# Changes to a minibinder against a 4Fe-4S double cluster binding protein

The binder covered a mostly helical surface of its target, a 4Fe-4S double cluster binding domain-containing protein from Oscillospiraceae. Acidic and basic side chains lay there among threonines, valines and exposed aromatic rings.

Target sequence, possibly one domain of the protein: MNLLSTKELSELLYEQGAGLVGFGDMAGLSYDGLDRTVALAVPLPAETVEGIAAGPTREYFQQYHALNEKLDRLAEAAAEYIVQHGFRAVAQTTTVVVENAGYHTAVPHKTCCTRAGLGWIGKNALLVTPEYGSAVRLSSVLTDGEFDSYGQAIDASRCGSCKNCTESCPGKAITGTLWDITTEREQLVDVEACRKAARKLAAERIQEEITLCGKCIQVCPYTQRYLKRSEKSHEI

Starting minibinder, 69 residues: QRFFSPEFFRERFRLFREIYSKYLQYPSRERKRLVLEEIGRRDPEFGEFLRDNYEEVVEILERLFFLNQ

The two are predicted to dock like this:
């Protein structure tokens, strides 16, 4: 069997600025024989995350664009590596997604991330990682190639009894439901209530007609752990 | 016009993202003017399309951020 080297691919991606790289078996959650994934995350800078406690900032708006572009390049690099090794690969980049009806990835990035063991889906309907909390931007690649090793899939929430995001949401959009692999997004979050509140905050705080908030990211205890580590690193 | 032709839009969407991101520090109206001016120079056909479709393209980009976290 011709196996793709996770060590070699991870080193390539980390050198290009990935924050987290994982490899997952989709276990029937994909399509068209593309049954494996490369899951990618990059962290929001800690100072950007500290700044969104009261809602979106222009720096946060700029970071979303910059990090999304970086993730597209990372996904393309991973897909190129896989194709050069004789397999099919679909980088789920923003350019590919924009061609789809509804503007969704064929398989959600956060689903790929849970199969790769990078995190779970929180009560806030975002990926939560031990390393960066929910302060990450995500991308992914789908492939028919076989990797030499896989992350351990995470099938259920580790949020426990925490209510921080639920109680802080300006749209009261977060239901407080604990996620598992059968949970629909609508059971976690009222998407329209979230969108309405986020657009109001963005208009008020940065004079933009966009859906951008960030409060549920900032208040997450796992995100706060990342912020504390970053403060200690800057004390020198 | 041919807003959803895959080949027509794919390369131009990358250009839009590049130029739009360049002016994110500017207020929305001024950013629109600068984006249309620069894209008009680099790709006149796309610039003409954007004159009538700028806000729709921005909404697509913002939906990509919101729907795919």
């Amino acid at each position: 069997m011709n196996l793709l080297s996770t060590k070699e691919l991870s080193e390539l991606l980390y050198e290009q600025g990935a924050g987290l790289v994982g490899f997952g078996d989709m276990a029937g959650l994909s399509y068209d024989g593309l049954d494996r994934t490369v899951a990618l995350a990059v962290p929001l800078p800690a100072e950007t995350v500290e700044g969104i406690a009261a809602g979106p900032t222009r720096e946060y708006f700029q970071q979303y664009h910059a990090l999304n572009e970086k993730l597209d390049r990372l996904a393309e690099a991973a897909a190129e590596y896989i194709v050069q090794h004789g397999f099919r690969a679909v980088a789920q980049t923003t350019t590919v997604v924009v061609e789809n009806a509804g503007y969704h990835t064929a398989v959600p990035h956060k689903t790929c991330c849970t199969r790769a063991g990078l995190g779970w889906i929180g009560k806030n309907a975002l990926l939560v990682t031990p390393e960066y909390g929910s302060a990450v931007r995500l991308s992914s690649v789908l492939t028919d190639g076989e990797f030499d090793s896989y992350g351990q899939a995470i099938d259920a929430s580790r949020c426990g009894s925490c209510k921080n995001c639920t109680e802080s949401c300006p749209g009261k959009a977060i239901t407080g439901t604990l996620w598992d692999i059968t949970t629909e997004r609508e059971q976690l979050v009222d998407v329209e209530a979230c969108r309405k509140a986020a657009r109001k905050l963005a208009a008020e705080r940065i004079q933009e007609e966009i859906t951008l908030c960030g409060k549920c990211i900032q208040v997450c205890p796992y995100t706060q752990r990342y912020l504390k580590r970053s403060e200690k690193s800057h004390e020198i | 016009q041919r807003f959803f032709s895959p080949e027509f839009f794919r390369e131009r969407f990358r250009l839009f993202r590049e130029i739009y991101s360049k002016y994110l520090q500017y207020p929305s109206r001024e950013r629109k003017r600068l984006v249309l001016e620069e894209i008009g120079r680099r790709d006149p056909e796309f610039g003409e399309f954007l004159r009538d479709n700028y806000e729709e393209v921005v909404e697509i980009l913002e939906r990509l951020f919101f729907l795919n976290q």

Binder helix 1 paired arginines with target D72, E76 and E99, while helix 3 laid hydrophobic side chains against target H65, Y103 and V191. All structures and outcomes here were predicted by a model, and none was measured. Each mutant was compared with the parent, meaning the best design up to that point.

## E62→V

E62→V in helix 3 scored below the parent. The glutamate had rested against target I210, and valine touched T211 as well. The added contact apparently did not make up for removing the carboxylate.

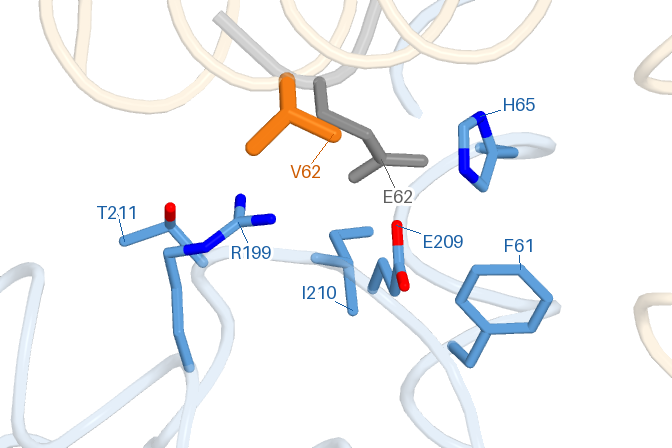
E62→V near target R199, I210 and T211, with the old side chain gray, the new one orange and target residues blue. Each close-up shows one of several predicted models, with close polar atoms joined by dashes; a bond that most other predictions lack is treated as absent in the text.

## R10→E and R31→V

Together, R10→E in helix 1 and R31→V in helix 2 brought a large predicted loss. The arginines had formed salt bridges with target E99 and E208, respectively, and the mutant could not be placed reliably. Lost charge pairing was a plausible cause, though neither change was isolated.

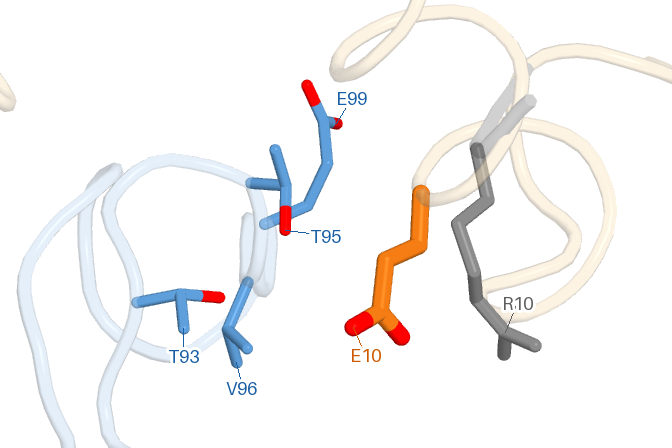
R10→E beside target T95 and E99.

## L67→F

L67→F in helix 3 scored level with the parent and was not kept. Phenylalanine preserved the contact with target H104 and reached V191, while binder F65 gained a backbone hydrogen bond to target R137. The site seemed to tolerate a ring without rewarding it.

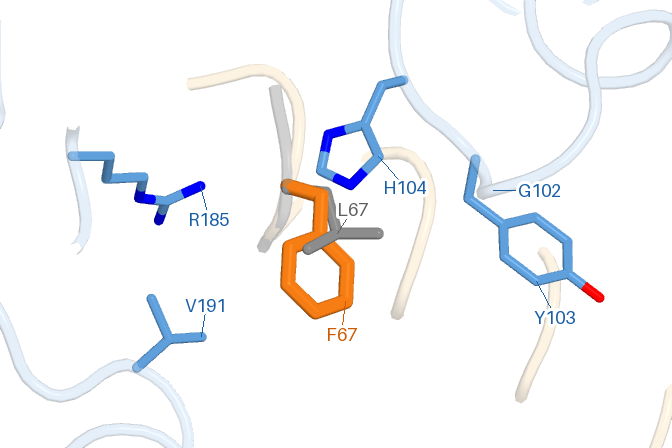
L67→F among target H104, R185 and V191.

## L67→M and Q69→E

The score hardly moved with L67→M and Q69→E, so the parent stayed. Methionine remained against target H104 and added a backbone hydrogen bond to R185. The binder's terminal residue, formerly only grazing the surface, now met target Y64 and L126 and formed a salt bridge with R137. The contacts did not explain the lack of benefit.

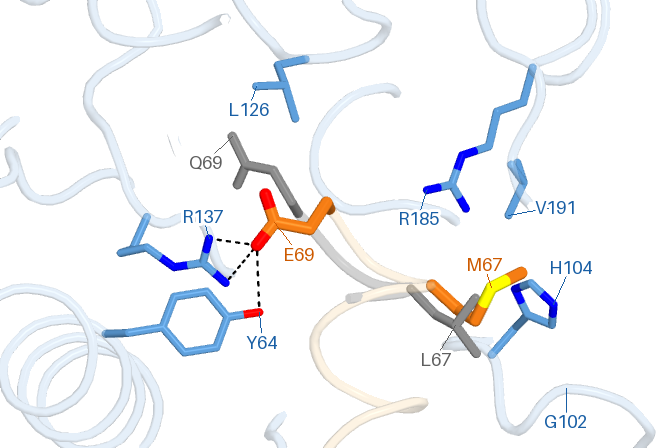
Q69→E and L67→M with target Y64, H104, R137 and R185.

## L24→D and R63→M

The mutant carrying L24→D and R63→M was far inferior by the score. Loop residue L24 had nestled against target F61, Q62 and H65, with a backbone hydrogen bond to R58, whereas binder R63 had only brushed target Y103. No dependable pose emerged. Putting charge against aromatic rings was the likelier problem, although the changes were not separated.

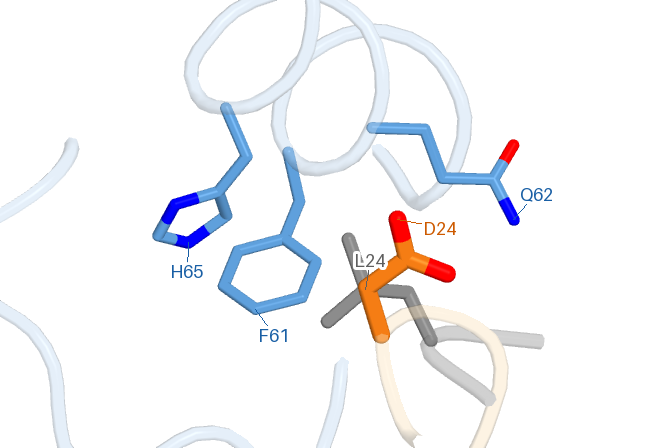
L24→D facing target F61, Q62 and H65.

## L24→P

With L24→P alone, the binder was predicted to bind far worse, and its placement became uncertain. Proline restricts the backbone and, like aspartate, lacks leucine's hydrophobic reach, so it probably left the patch around target F61 poorly covered.

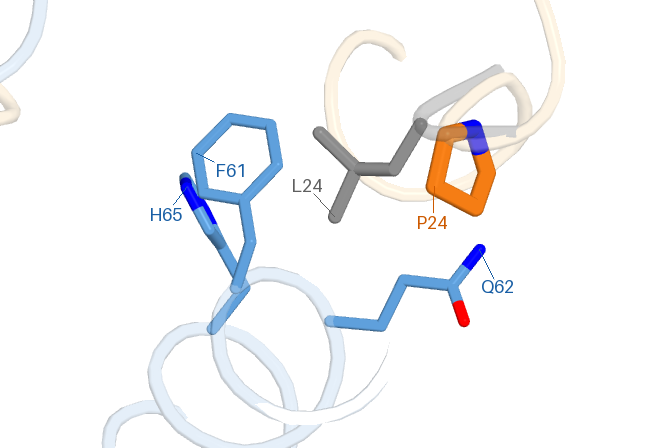
L24→P laid onto the parent's pose, beside target F61, Q62 and H65.

## N68→Y

N68→Y, at the end of helix 3, produced a predicted loss. Asparagine had hydrogen-bonded to the backbone of target Y103 and T105 while touching H104. The mutant had no trustworthy pose, perhaps because a bulky ring could not reproduce those close polar contacts.

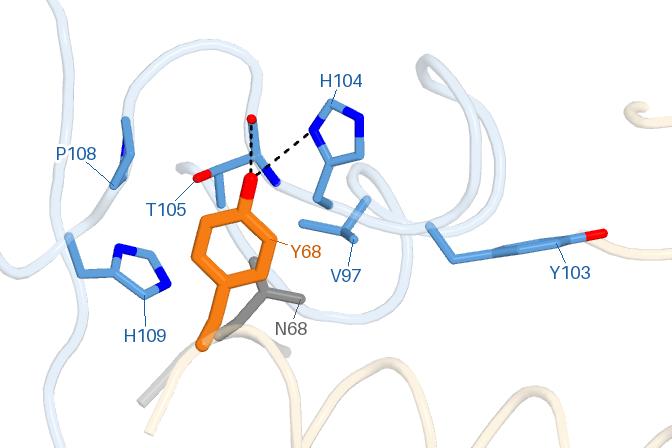
N68→Y near target Y103, H104 and T105.

## R31→F and E62→L

Combined, R31→F and E62→L scored far below the parent. Binder R31 had paired with target E208 despite lying near the like-charged R58, and binder E62 had leaned on target I210. With both made hydrophobic, the binding mode was unresolved, suggesting that at least one of the charges mattered.

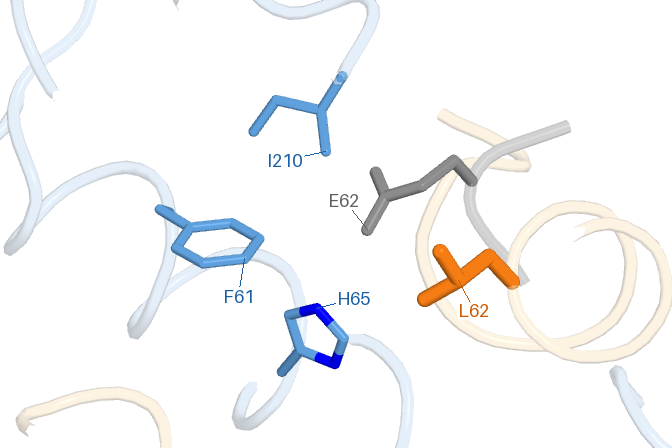
E62→L overlaid on the parent's pose, with target F61, H65 and I210.

## R14→F

R14→F in helix 1 was inferior by the score. Arginine had formed a salt bridge with target E76 and lain along T95. Phenylalanine cannot supply that charge, which may explain why the mutant lacked a reliable placement.

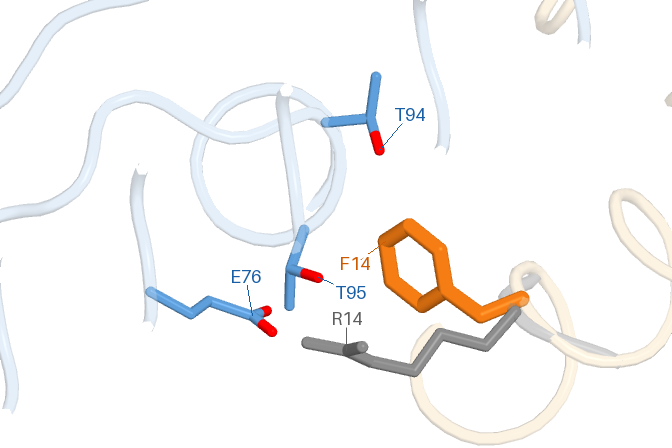
R14→F next to target E76, T94 and T95.

## R10→Y and F65→W

A predicted loss followed R10→Y and F65→W. Tyrosine traded the salt bridge with target E99 for a hydrogen bond to the V98 backbone. In helix 3, tryptophan met target Y64, H65 and N68, as phenylalanine had. Binder R17 also lost its hydrogen bond to target T94, and either change could have been responsible.

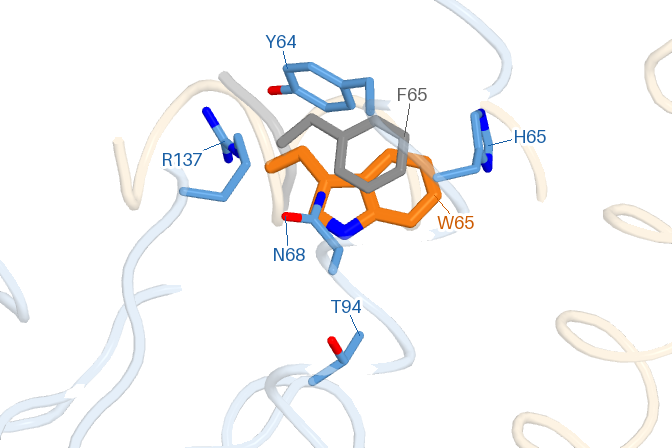
F65→W against target Y64, H65 and N68.

## L64→M

L64→M in helix 3 gave neither a predicted gain nor a loss and was set aside. Methionine kept target T94 and Y103 but left V97. Binder F65 and N68 gained hydrogen bonds, while binder F66 parted from target V191, C194 and R195, so the effects may have cancelled.

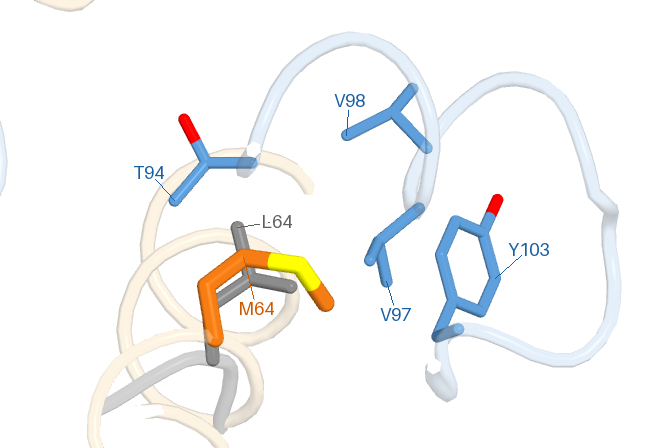
L64→M amid target T94, V97, V98 and Y103.

## F9→D and R17→E

The helix 1 mutant with F9→D and R17→E was predicted to bind worse. Aspartate gave up phenylalanine's contact with target V98. Glutamate put a negative charge near target D72, formerly arginine's salt-bridge partner, and binder F66 lost much of its packing. Both repulsion and reduced hydrophobic contact may have contributed.

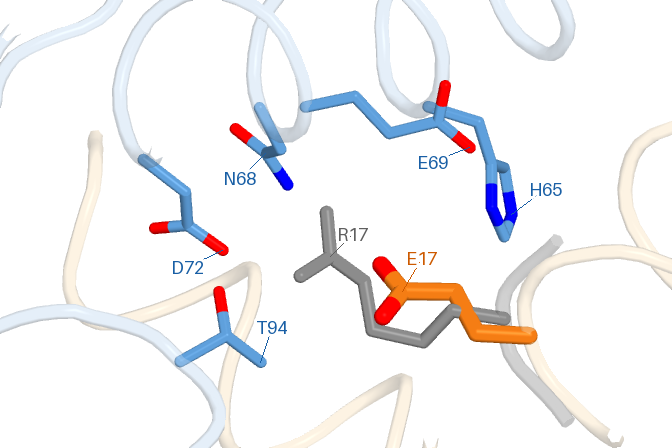
R17→E close to target E69, D72 and T94.

## L24→A and N68→F

Pairing L24→A with N68→F scored below the parent and left the pose in doubt. Alanine offered less surface to target F61, and phenylalanine had no polar group for the backbone of target Y103 and T105. Either could have accounted for the result.

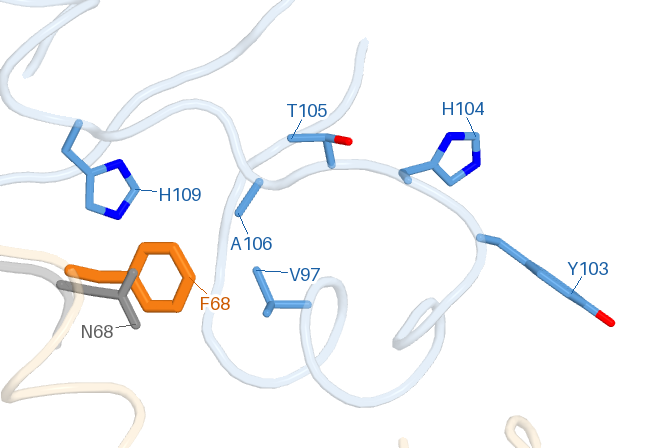
N68→F alongside target Y103, H104 and T105.

## I60→L and E62→D

I60→L and E62→D, both in helix 3, gave a large predicted gain, and this mutant became the parent. Leucine retained target Y103 and added V98. Where glutamate had simply touched target I210, aspartate also formed salt bridges with R195 and R199 and hydrogen bonds to the side chain and backbone of T211. Binder R17 shifted its packing from target E69 to T94.

The shorter acid seemed to position its carboxylate better against this basic patch, although its contribution could not be separated from leucine's.

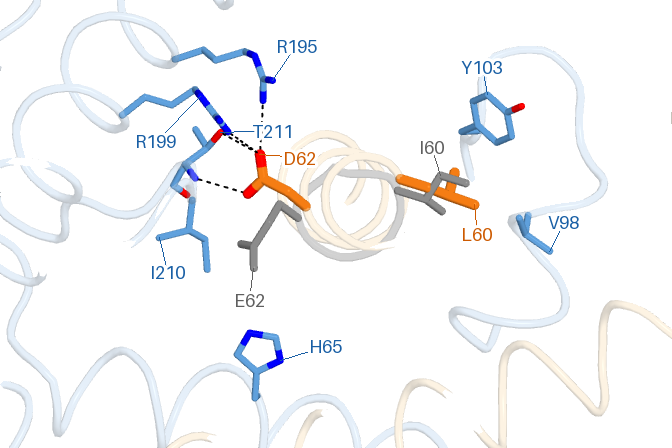
E62→D and I60→L with target V98, Y103, R195, R199 and T211.

## L64→I

L64→I was superior by the score and was carried forward with L60 and D62. In the parent, leucine had touched target T94, V97, V98 and Y103, and isoleucine kept all but V97. Its branching may have fitted the surface better, but the contacts alone did not explain the gain.

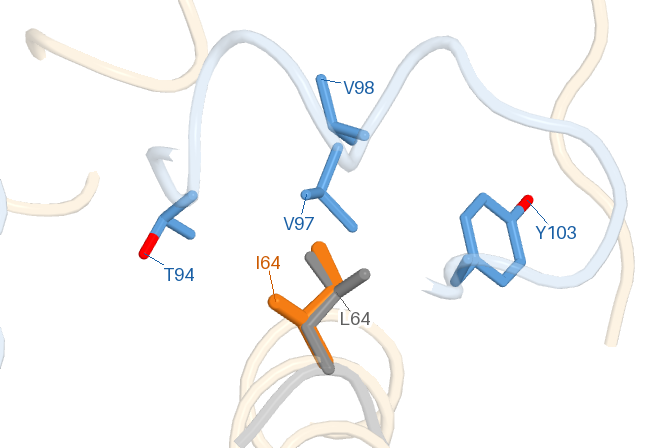
L64→I among target T94, V97, V98 and Y103.

## N68→H

Against the updated parent, N68→H was a predicted loss. Asparagine's hydrogen bonds to target Y103 and T105 gave way to histidine's bonds with H109 and the V107 backbone. Binder L60, R63 and I64 all lost contact with target Y103, suggesting that the larger residue disturbed the fit of helix 3 against that loop.

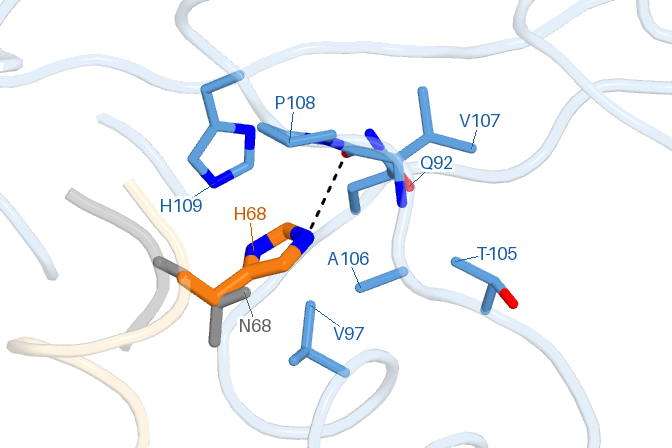
N68→H near target T105, V107 and H109.

## Y20→I and D62→Q

With Y20→I and D62→Q, the mutant scored far below the parent and could not be positioned with confidence. Tyrosine in helix 1 had lain against target H65, and aspartate had engaged target R195, R199 and T211. Neutral glutamine cannot form those salt bridges, though removing the ring may also have mattered.

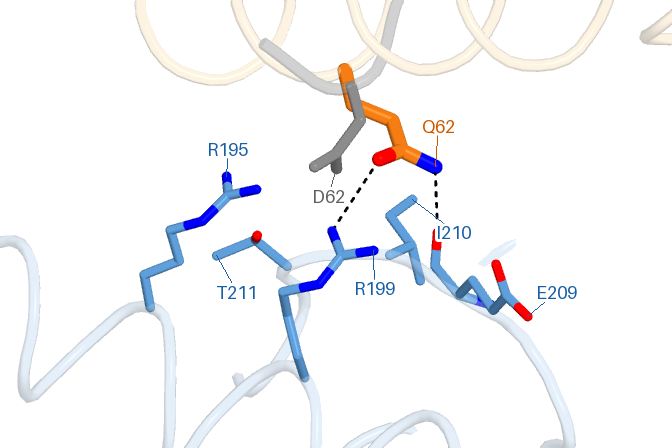
D62→Q beside target R195, R199 and T211.

## The resulting design

The best design carried I60→L, E62→D and L64→I. It scored far above the start, and its interface was predicted with confidence.

Final sequence: QRFFSPEFFRERFRLFREIYSKYLQYPSRERKRLVLEEIGRRDPEFGEFLRDNYEEVVELLDRIFFLNQ

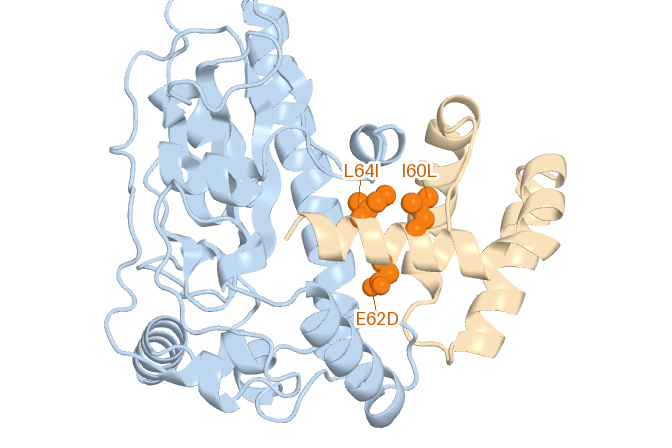
The whole final complex, with the target pale blue, the binder pale orange and the changed side chains L60, D62 and I64 as orange spheres.

## What the predictions favored

On binder helix 3, the predictions favored a short acid at 62 facing target R195, R199 and T211, together with leucine at 60 and isoleucine at 64 over target V98 and Y103. Binder F65 and F66 supplied aromatic packing near target H65 and V191, respectively. At binder position 68, a small amide bonded to the target loop was preferred to every ring tried.

Elsewhere, the favored binder kept arginines at 10, 14, 17 and 31 opposite target E99, E76, D72 and E208, respectively. It also kept phenylalanines at 9 and 13 on target V98, and leucine at 24 against target F61.

The predictions argued against replacing those arginines, removing the charge at 62, enlarging 68, or putting a small, acidic or proline residue at 24, although several of these lessons came from paired changes. Extra contacts at binder positions 67 and 69 brought no predicted advantage.